Fitting a nanobody to a DNA repair methyltransferase

This site on methylated-DNA--[protein]-cysteine S-methyltransferase poses a mixed chemical problem. Charged and polar side chains lie among nonpolar ones, across helices, loops and a short strand. A binder has to cover the nonpolar surface while giving new hydrogen bonds to the polar groups that it takes out of water.

Target sequence: MPVAIFQKAVWEATKQVPRGKVTTYAAIAKFIGRPRAARAVGNALNKNPYSPKVPCHRVVKSNGSLGGFAGGARKKKQFLEREGVKIRNNKVIDFGEKILNII

Starting nanobody (VHH): DVQLVESGGGLVQPGGSLRLSCAASGFTFSDYIMGWFRQAPGKEREFIGSIGTGGGKAFYAVSEKGRFTISRDNSKNTLYLQMNSLRPEDTAVYYCAAHDLLSSSPDWEYWGQGTLVTVSS

Predicted complex (target, then binder):
């Protein structure tokens, strides 16, 4: 998959996540048909020239921990908490209720 | 003018199925991410799921427990929600919504008027 097509697919998948919900780097990778590409998903989100309209703060690690963010972990926490997603010890509270399923 | 018009709602018995449609006009349908939401009386509007511009896989809220399927037909400018194993708690007004891939807002821009689904014995 060409790099530009991959990055666009990552951004489109991320925009589907509404406020108050989260997804994971692994889930986005699975969604776009590249299930082993979770690290590359993270890189594509960090290089997004359309930030903040692509809500990369809603993408977290599979264990519920926040992961990286261009504005830093404190800002990522602030954005998520503003949307009703509570964070404790760098992890999403009620992660099973906040995470989206892919089918 | 952009219009989203939901249809297919009605009264259904518990355990039954319904297929909702959302007819879109006034914009290039294939450029938009589409989604379904619902609002039960006295409740906040709830996200059901969303589907990308090309169709295929979709995101779903965990609360749907695999009973609902979202699809789209870009040749007909139509979004669908197949609902199976319906329960009284699924009673709500169902809304389709559209989100421009290049929009600067995380909020969904266009909404239909809704179609009522009542699940009752």
């Amino acid at each position: 998959m060409p790099v530009a097509i991959f990055q666009k697919a990552v951004w489109e998948a991320t925009k589907q996540v509404p406020r108050g919900k989260v997804t994971t780097y692994a889930a986005i990778a699975k969604f776009i048909g590249r299930p082993r590409a979770a690290r590359a998903v993270g890189n594509a989100l960090n290089k997004n020239p359309y930030s903040p309209k692509v809500p990369c703060h809603r993408v977290v690690k599979s264990n519920g921990s926040l992961g990286g963010f261009a504005g830093g972990a404190r800002k990522k926490k602030q954005f998520l908490e503003r949307e009703g997603v509570k964070i404790r010890n760098n992890k999403v509270i009620d992660f099973g209720e906040k995470i989206l399923n892919i089918i | 003018d952009v219009q989203l018009v939901e249809s297919g709602g009605g009264l259904v018995q518990p355990g039954g199925s319904l297929r909702l449609s959302c007819a879109a006009s006034g914009f290039t349908f294939s450029d938009y991410i589409m989604g379904w939401f619902r609002q039960a009386p006295g409740k906040e509007r709830e996200f059901i799921g969303s589907i990308g511009t090309g169709g295929g896989k979709a995101f779903y809220a965990v609360s749907e427990k695999g009973r609902f399927t979202i699809s789209r037909d870009n040749s007909k400018n139509t979004l669908y929600l197949q609902m199976n194993s319906l329960r009284p708690e699924d009673t709500a007004v169902y809304y389709c919504a559209a989100h421009d891939l290049l929009s600067s807002s995380p909020d969904w821009e266009y909404w239909g008027q809704g179609t009522l689904v009542t699940v009752s014995s």

All structures here are computed, and the effect of each change is inferred from a prediction rather than measured. Residues are numbered sequentially along each chain, not by an antibody scheme. Every change is in the binder, whose binding loops are CDR1, CDR2 and CDR3. Each design is compared with the parent sequence, meaning the best one so far.

Q: What does Ser50Thr/Lys57Arg/Asp107Ser, spanning CDR2 and CDR3, do?

A: It gives a predicted loss. In the parent sequence, Ser50 hydrogen-bonds to target Gln16, Lys57 rests against target Phe31 and Ile103, and Asp107 grazes target Arg19. The variant cannot be placed reliably, and no single change can be blamed.

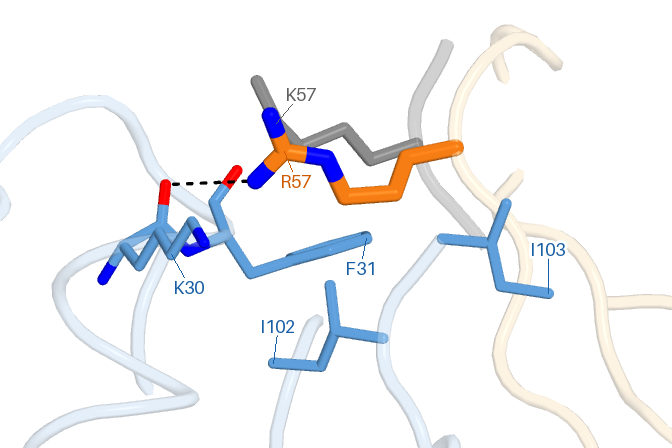
Lys57Arg is shown with the old side chain in gray, the new one in orange, and target Lys30, Phe31, Ile102 and Ile103 in blue. Each close-up shows one of several predicted models, with close polar atoms joined by dashes; the text goes by what most predictions agree on, which may be fewer bonds.

Q: How does Gly52Ser in CDR2 fare?

A: The result is a predicted loss. The backbone of Gly52 hydrogen-bonds to target Gln16, and with serine the binding arrangement becomes uncertain. So close an approach may leave no room for a side chain.

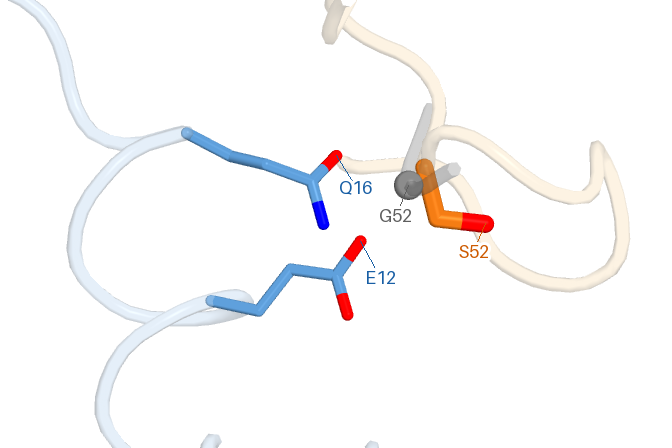
Gly52Ser is shown with target Glu12 and Gln16.

Q: What follows from Lys57Phe in CDR2?

A: A loss is predicted. A ring might seem suited to target Phe31 and Ile103, yet no dependable complex emerges. Lysine may fit better because its flexible carbon chain can lie against them while its charged tip stays in polar surroundings.

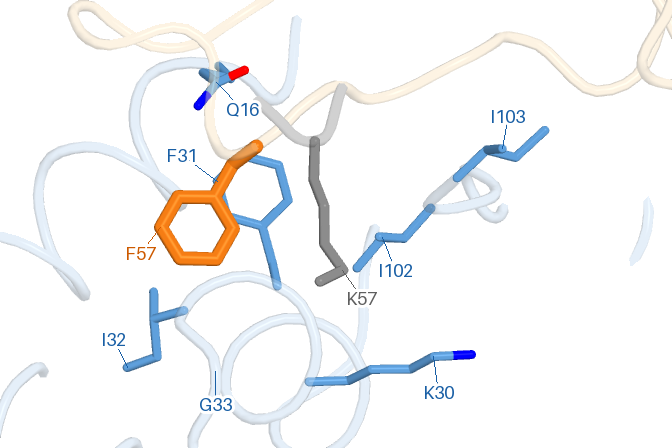
Lys57Phe is overlaid on the parent's pose, near target Lys30, Phe31 and Ile103.

Q: What comes of Lys57Leu/Phe59Ile/His99Glu, across CDR2 and CDR3?

A: This design is a predicted loss. Phe59 normally nestles among target Ala13, Gln16, Phe31, Leu100 and Ile102, with Lys57 also on Phe31 and His99 against target Lys15. The variant's position is unresolved. Isoleucine may cover less than the ring does, but the three effects cannot be separated.

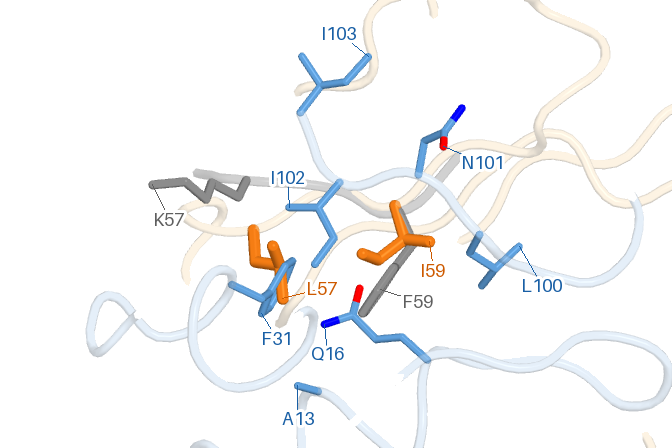
Phe59Ile and Lys57Leu are overlaid on the parent's pose, near target Gln16, Phe31, Leu100, Ile102 and Ile103.

Q: What happens with Ser50Asp in CDR2?

A: It brings a predicted loss. Serine hydrogen-bonds to both the backbone and the side chain of target Gln16, whereas the aspartate design has no trustworthy placement. A carboxylate cannot donate a hydrogen bond as a hydroxyl can, and its charge may be costly to bury.

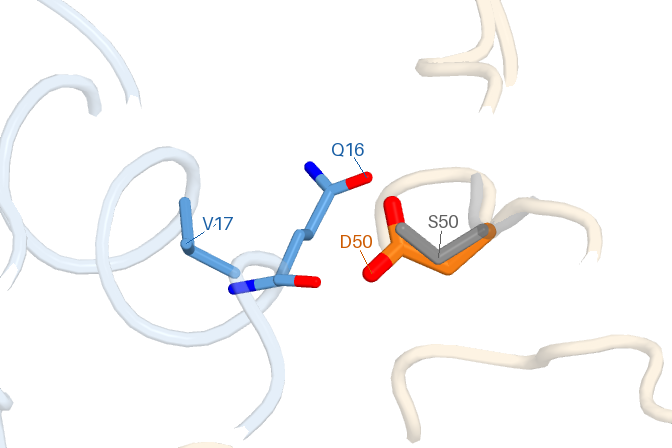
Ser50Asp is overlaid on the parent's pose, beside target Gln16 and Val17.

Q: How does Trp108Gln in CDR3 turn out?

A: The prediction is a loss. Trp108 only brushes target Gln16, so its contacts do not explain why the complex becomes uncertain. The ring may help support the binder's own loop.

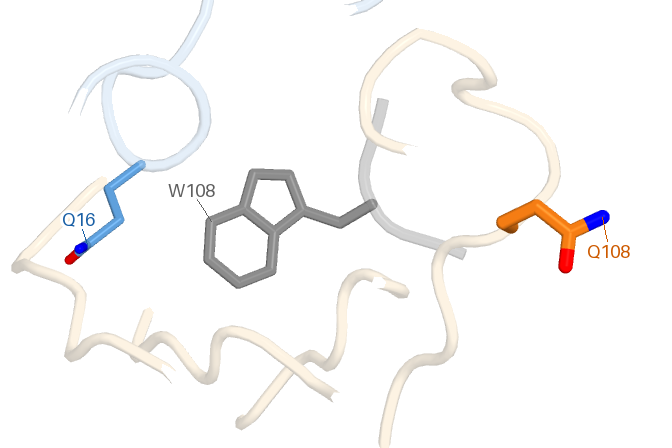
Trp108Gln is overlaid on the parent's pose, beside target Gln16.

Q: What is the effect of Ser103Met/Ser104Gln/Pro106Trp, all in CDR3?

A: It is a large predicted gain, and this design replaces the start as the parent sequence. Where Pro106 hardly reaches target Arg58, Trp106 lies against target Lys53, Val54, Pro55, His57 and Phe79, and its backbone hydrogen-bonds to Arg58. Met103 keeps serine's backbone hydrogen bond to target Lys15, and Gln104 stays peripheral, near target Ser51 and Lys53. A broad indole ring covering this partly nonpolar patch is a plausible explanation, although the changes are not tested separately.

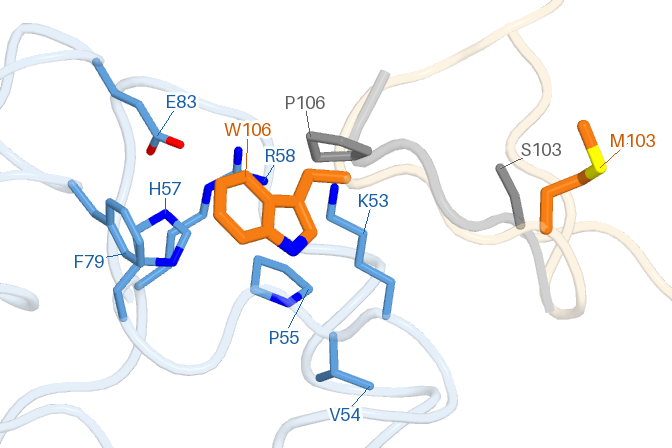
Pro106Trp and Ser103Met are shown with target Lys53, Val54, Pro55, His57, Arg58 and Phe79.

Q: What does Ala58Thr in CDR2 do?

A: It leads to a predicted loss. Position 58 keeps its backbone pairing with target Ile103. Elsewhere, Phe37 meets target Pro18 and Ser50 gains a hydrogen bond to target Gln16, but Gly52 loses its bond to Gln16 and Lys57 its bond to the backbone of target Lys30. The branched side chain may nudge CDR2 out of place.

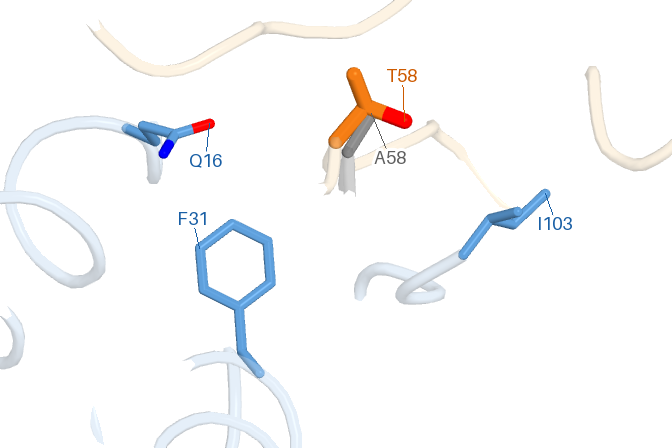
Ala58Thr is shown with target Gln16, Phe31 and Ile103.

Q: How does Ser105Asn in CDR3 compare?

A: The prediction is essentially unchanged, and the parent sequence stays. Both residues merely skim target Lys15 and Lys53, which suggests that the choice between them matters little. An added hydrogen bond from Ser50 to target Gln16 brings no evident benefit.

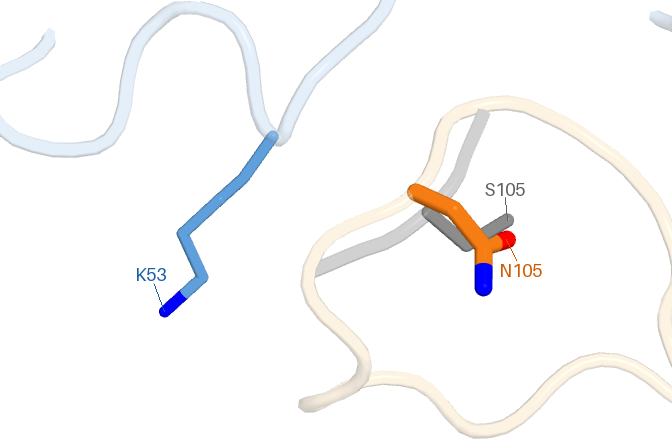
Ser105Asn is shown with target Lys53.

Q: What results from Ser50Lys/Gly54Phe/Trp106Ser, in CDR2 and CDR3?

A: A large predicted loss results. The design gives up the Ser50 hydroxyl that bonds to target Gln16, adds bulk where Gly54 grazes target Glu12, and removes the ring covering the patch around target Pro55 and Phe79. No reliable complex is modelled, and any of the three could contribute.

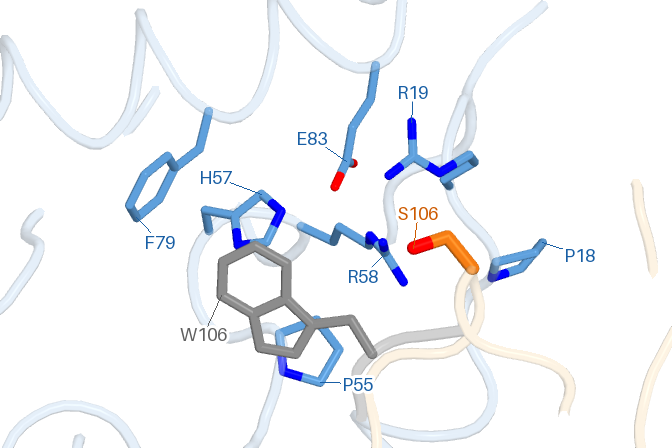
Trp106Ser is overlaid on the parent's pose, near target Pro55, His57, Arg58 and Phe79.

Q: What does Ser50Ala in CDR2 do on its own?

A: It produces a predicted loss. Serine's hydrogen bond to the backbone of target Gln16 disappears, alanine finds no consistent contact, and the binder sits differently. Since alanine lacks only the hydroxyl, that group probably helps set the binder's position.

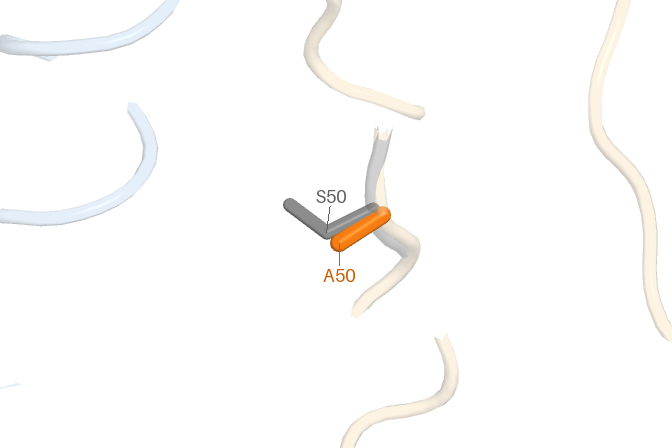
Ser50Ala is shown with the old binder laid onto the new pose and no target residue close enough to draw.

Q: How does the charge reversal Asp100Arg in CDR3 fare?

A: It comes out as a predicted loss. Asp100 makes only glancing contact with target Lys15 in the parent sequence, while Arg100 forms a backbone hydrogen bond to it, so the contacts do not explain the result. Positive charge near that lysine may be unfavorable.

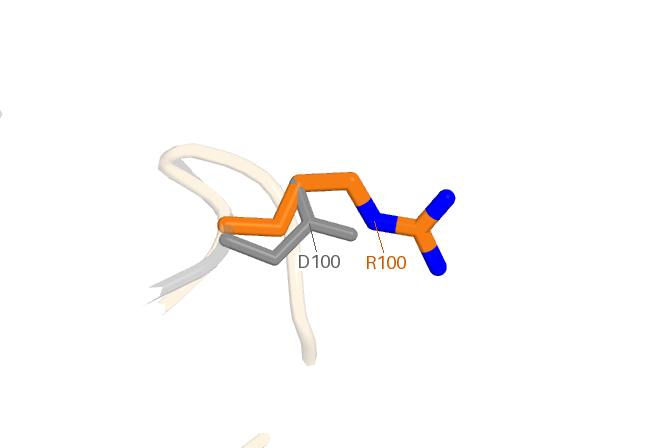
Asp100Arg is shown with no target residue within drawing range.

Q: What happens with Met103Gly in CDR3?

A: A large gain is predicted, making this the new parent sequence. Position 103 trades its backbone hydrogen bond to target Lys15 for one to the backbone of target Lys53. Trp106 adds a hydrogen bond to the backbone of target Val54, and framework Phe37 settles against target Pro18. Glycine allows backbone angles that other residues resist, which may let the loop fit more closely.

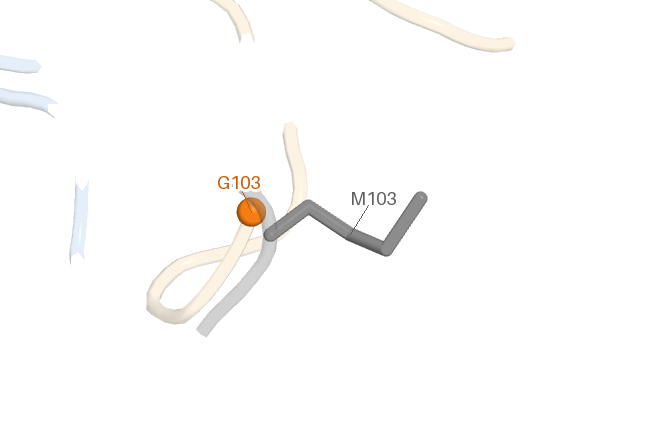
Met103Gly is shown with no target residue near enough to include.

Q: What is the effect of Thr53Ser in CDR2?

A: It is predicted to be about neutral and is not kept. Threonine touches and hydrogen-bonds to target Glu12, whereas serine holds no lasting contact. Lys57 also slips off target Ile102, and Trp106 loses its packing with target Val54. These contacts apparently add little on balance.

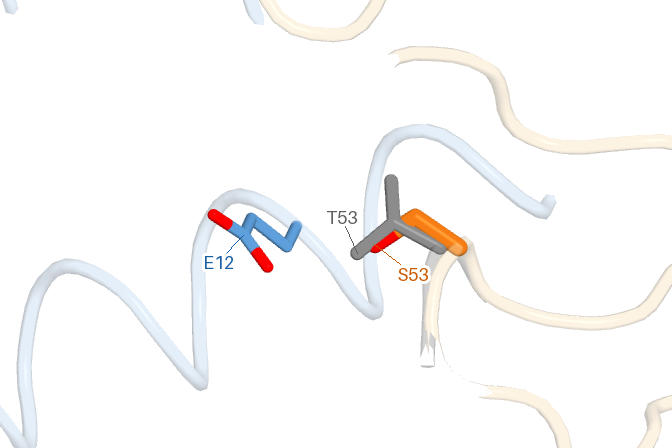
Thr53Ser is shown with target Glu12.

Q: How does Ala58Trp in CDR2 turn out?

A: The predicted loss is large. Ala58 pairs its backbone with that of target Ile103, and the tryptophan design cannot be positioned with any certainty. Taken with the threonine result, this suggests little room for bulk here.

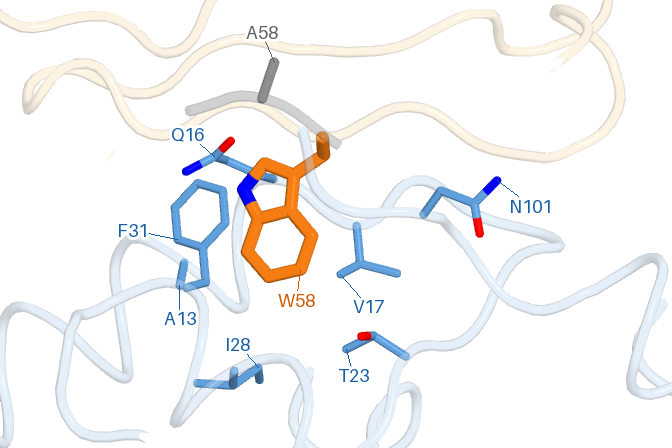
Ala58Trp is overlaid on the parent's pose, near target Ala13, Gln16, Val17 and Phe31.

Q: What comes of Trp108Phe in CDR3?

A: It yields a predicted gain and is carried forward. In the parent sequence Trp108 now leans on target Gln16, while Phe108 only brushes target Pro18. Elsewhere, Leu101 and Trp106 gain backbone hydrogen bonds to target Lys15 and Arg58, respectively, and Asp107 gains a salt bridge with Arg58, although Phe37 leaves Pro18. A smaller ring may let CDR3 settle while keeping support that glutamine, tried in the starting sequence, does not give.

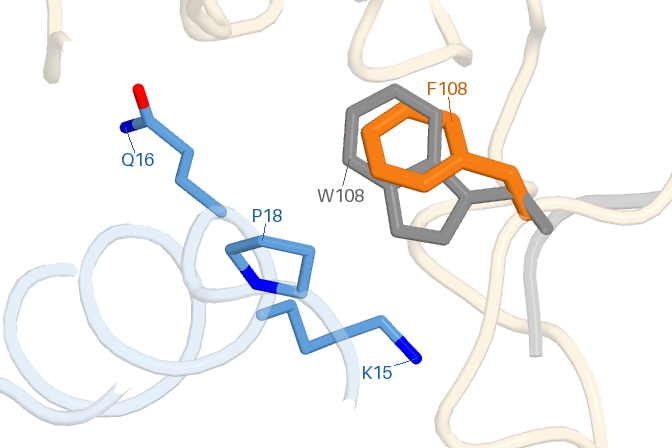
Trp108Phe is shown with target Lys15, Gln16 and Pro18.

The best design overall carries Ser103Gly/Ser104Gln/Pro106Trp/Trp108Phe. It shows a large predicted gain over the start, and its interface is modelled with confidence.

Final sequence: DVQLVESGGGLVQPGGSLRLSCAASGFTFSDYIMGWFRQAPGKEREFIGSIGTGGGKAFYAVSEKGRFTISRDNSKNTLYLQMNSLRPEDTAVYYCAAHDLLGQSWDFEYWGQGTLVTVSS

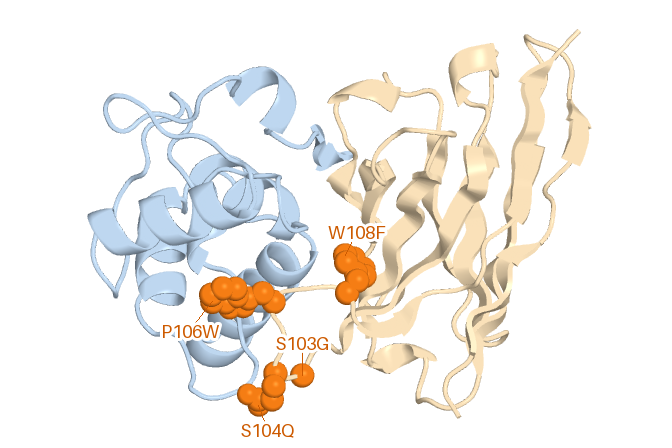
The final complex is shown with the target in pale blue, the binder in pale orange, and side chains that differ from the start as orange spheres.

The predictions favor a binder that keeps CDR2 close against this target. That means a small hydroxyl at Ser50 and no side chain at Gly52, both facing target Gln16. Ala58 and framework Tyr60 pair their backbones with the target strand at Ile103 and Asn101. Beside them, the flexible Lys57 and the aromatic Phe59 cover target Phe31 and its neighbors, though Phe59 is never changed alone.

In CDR3, the favored combination is glycine at 103, a broad ring at 106 over the patch around target Pro55 and Phe79, and phenylalanine at 108. Acidic Asp107 complements target Arg19 and Arg58 in the final model. Positions 53 and 105 appear to tolerate the small polar replacements tried.

The predictions argue against losing the hydroxyl at 50, adding bulk at 52 or 58, or placing phenylalanine at 57, arginine at 100 or glutamine at 108. Overall, they favor small residues where the binder's backbone meets the target, and aromatic rings where there is nonpolar surface to cover.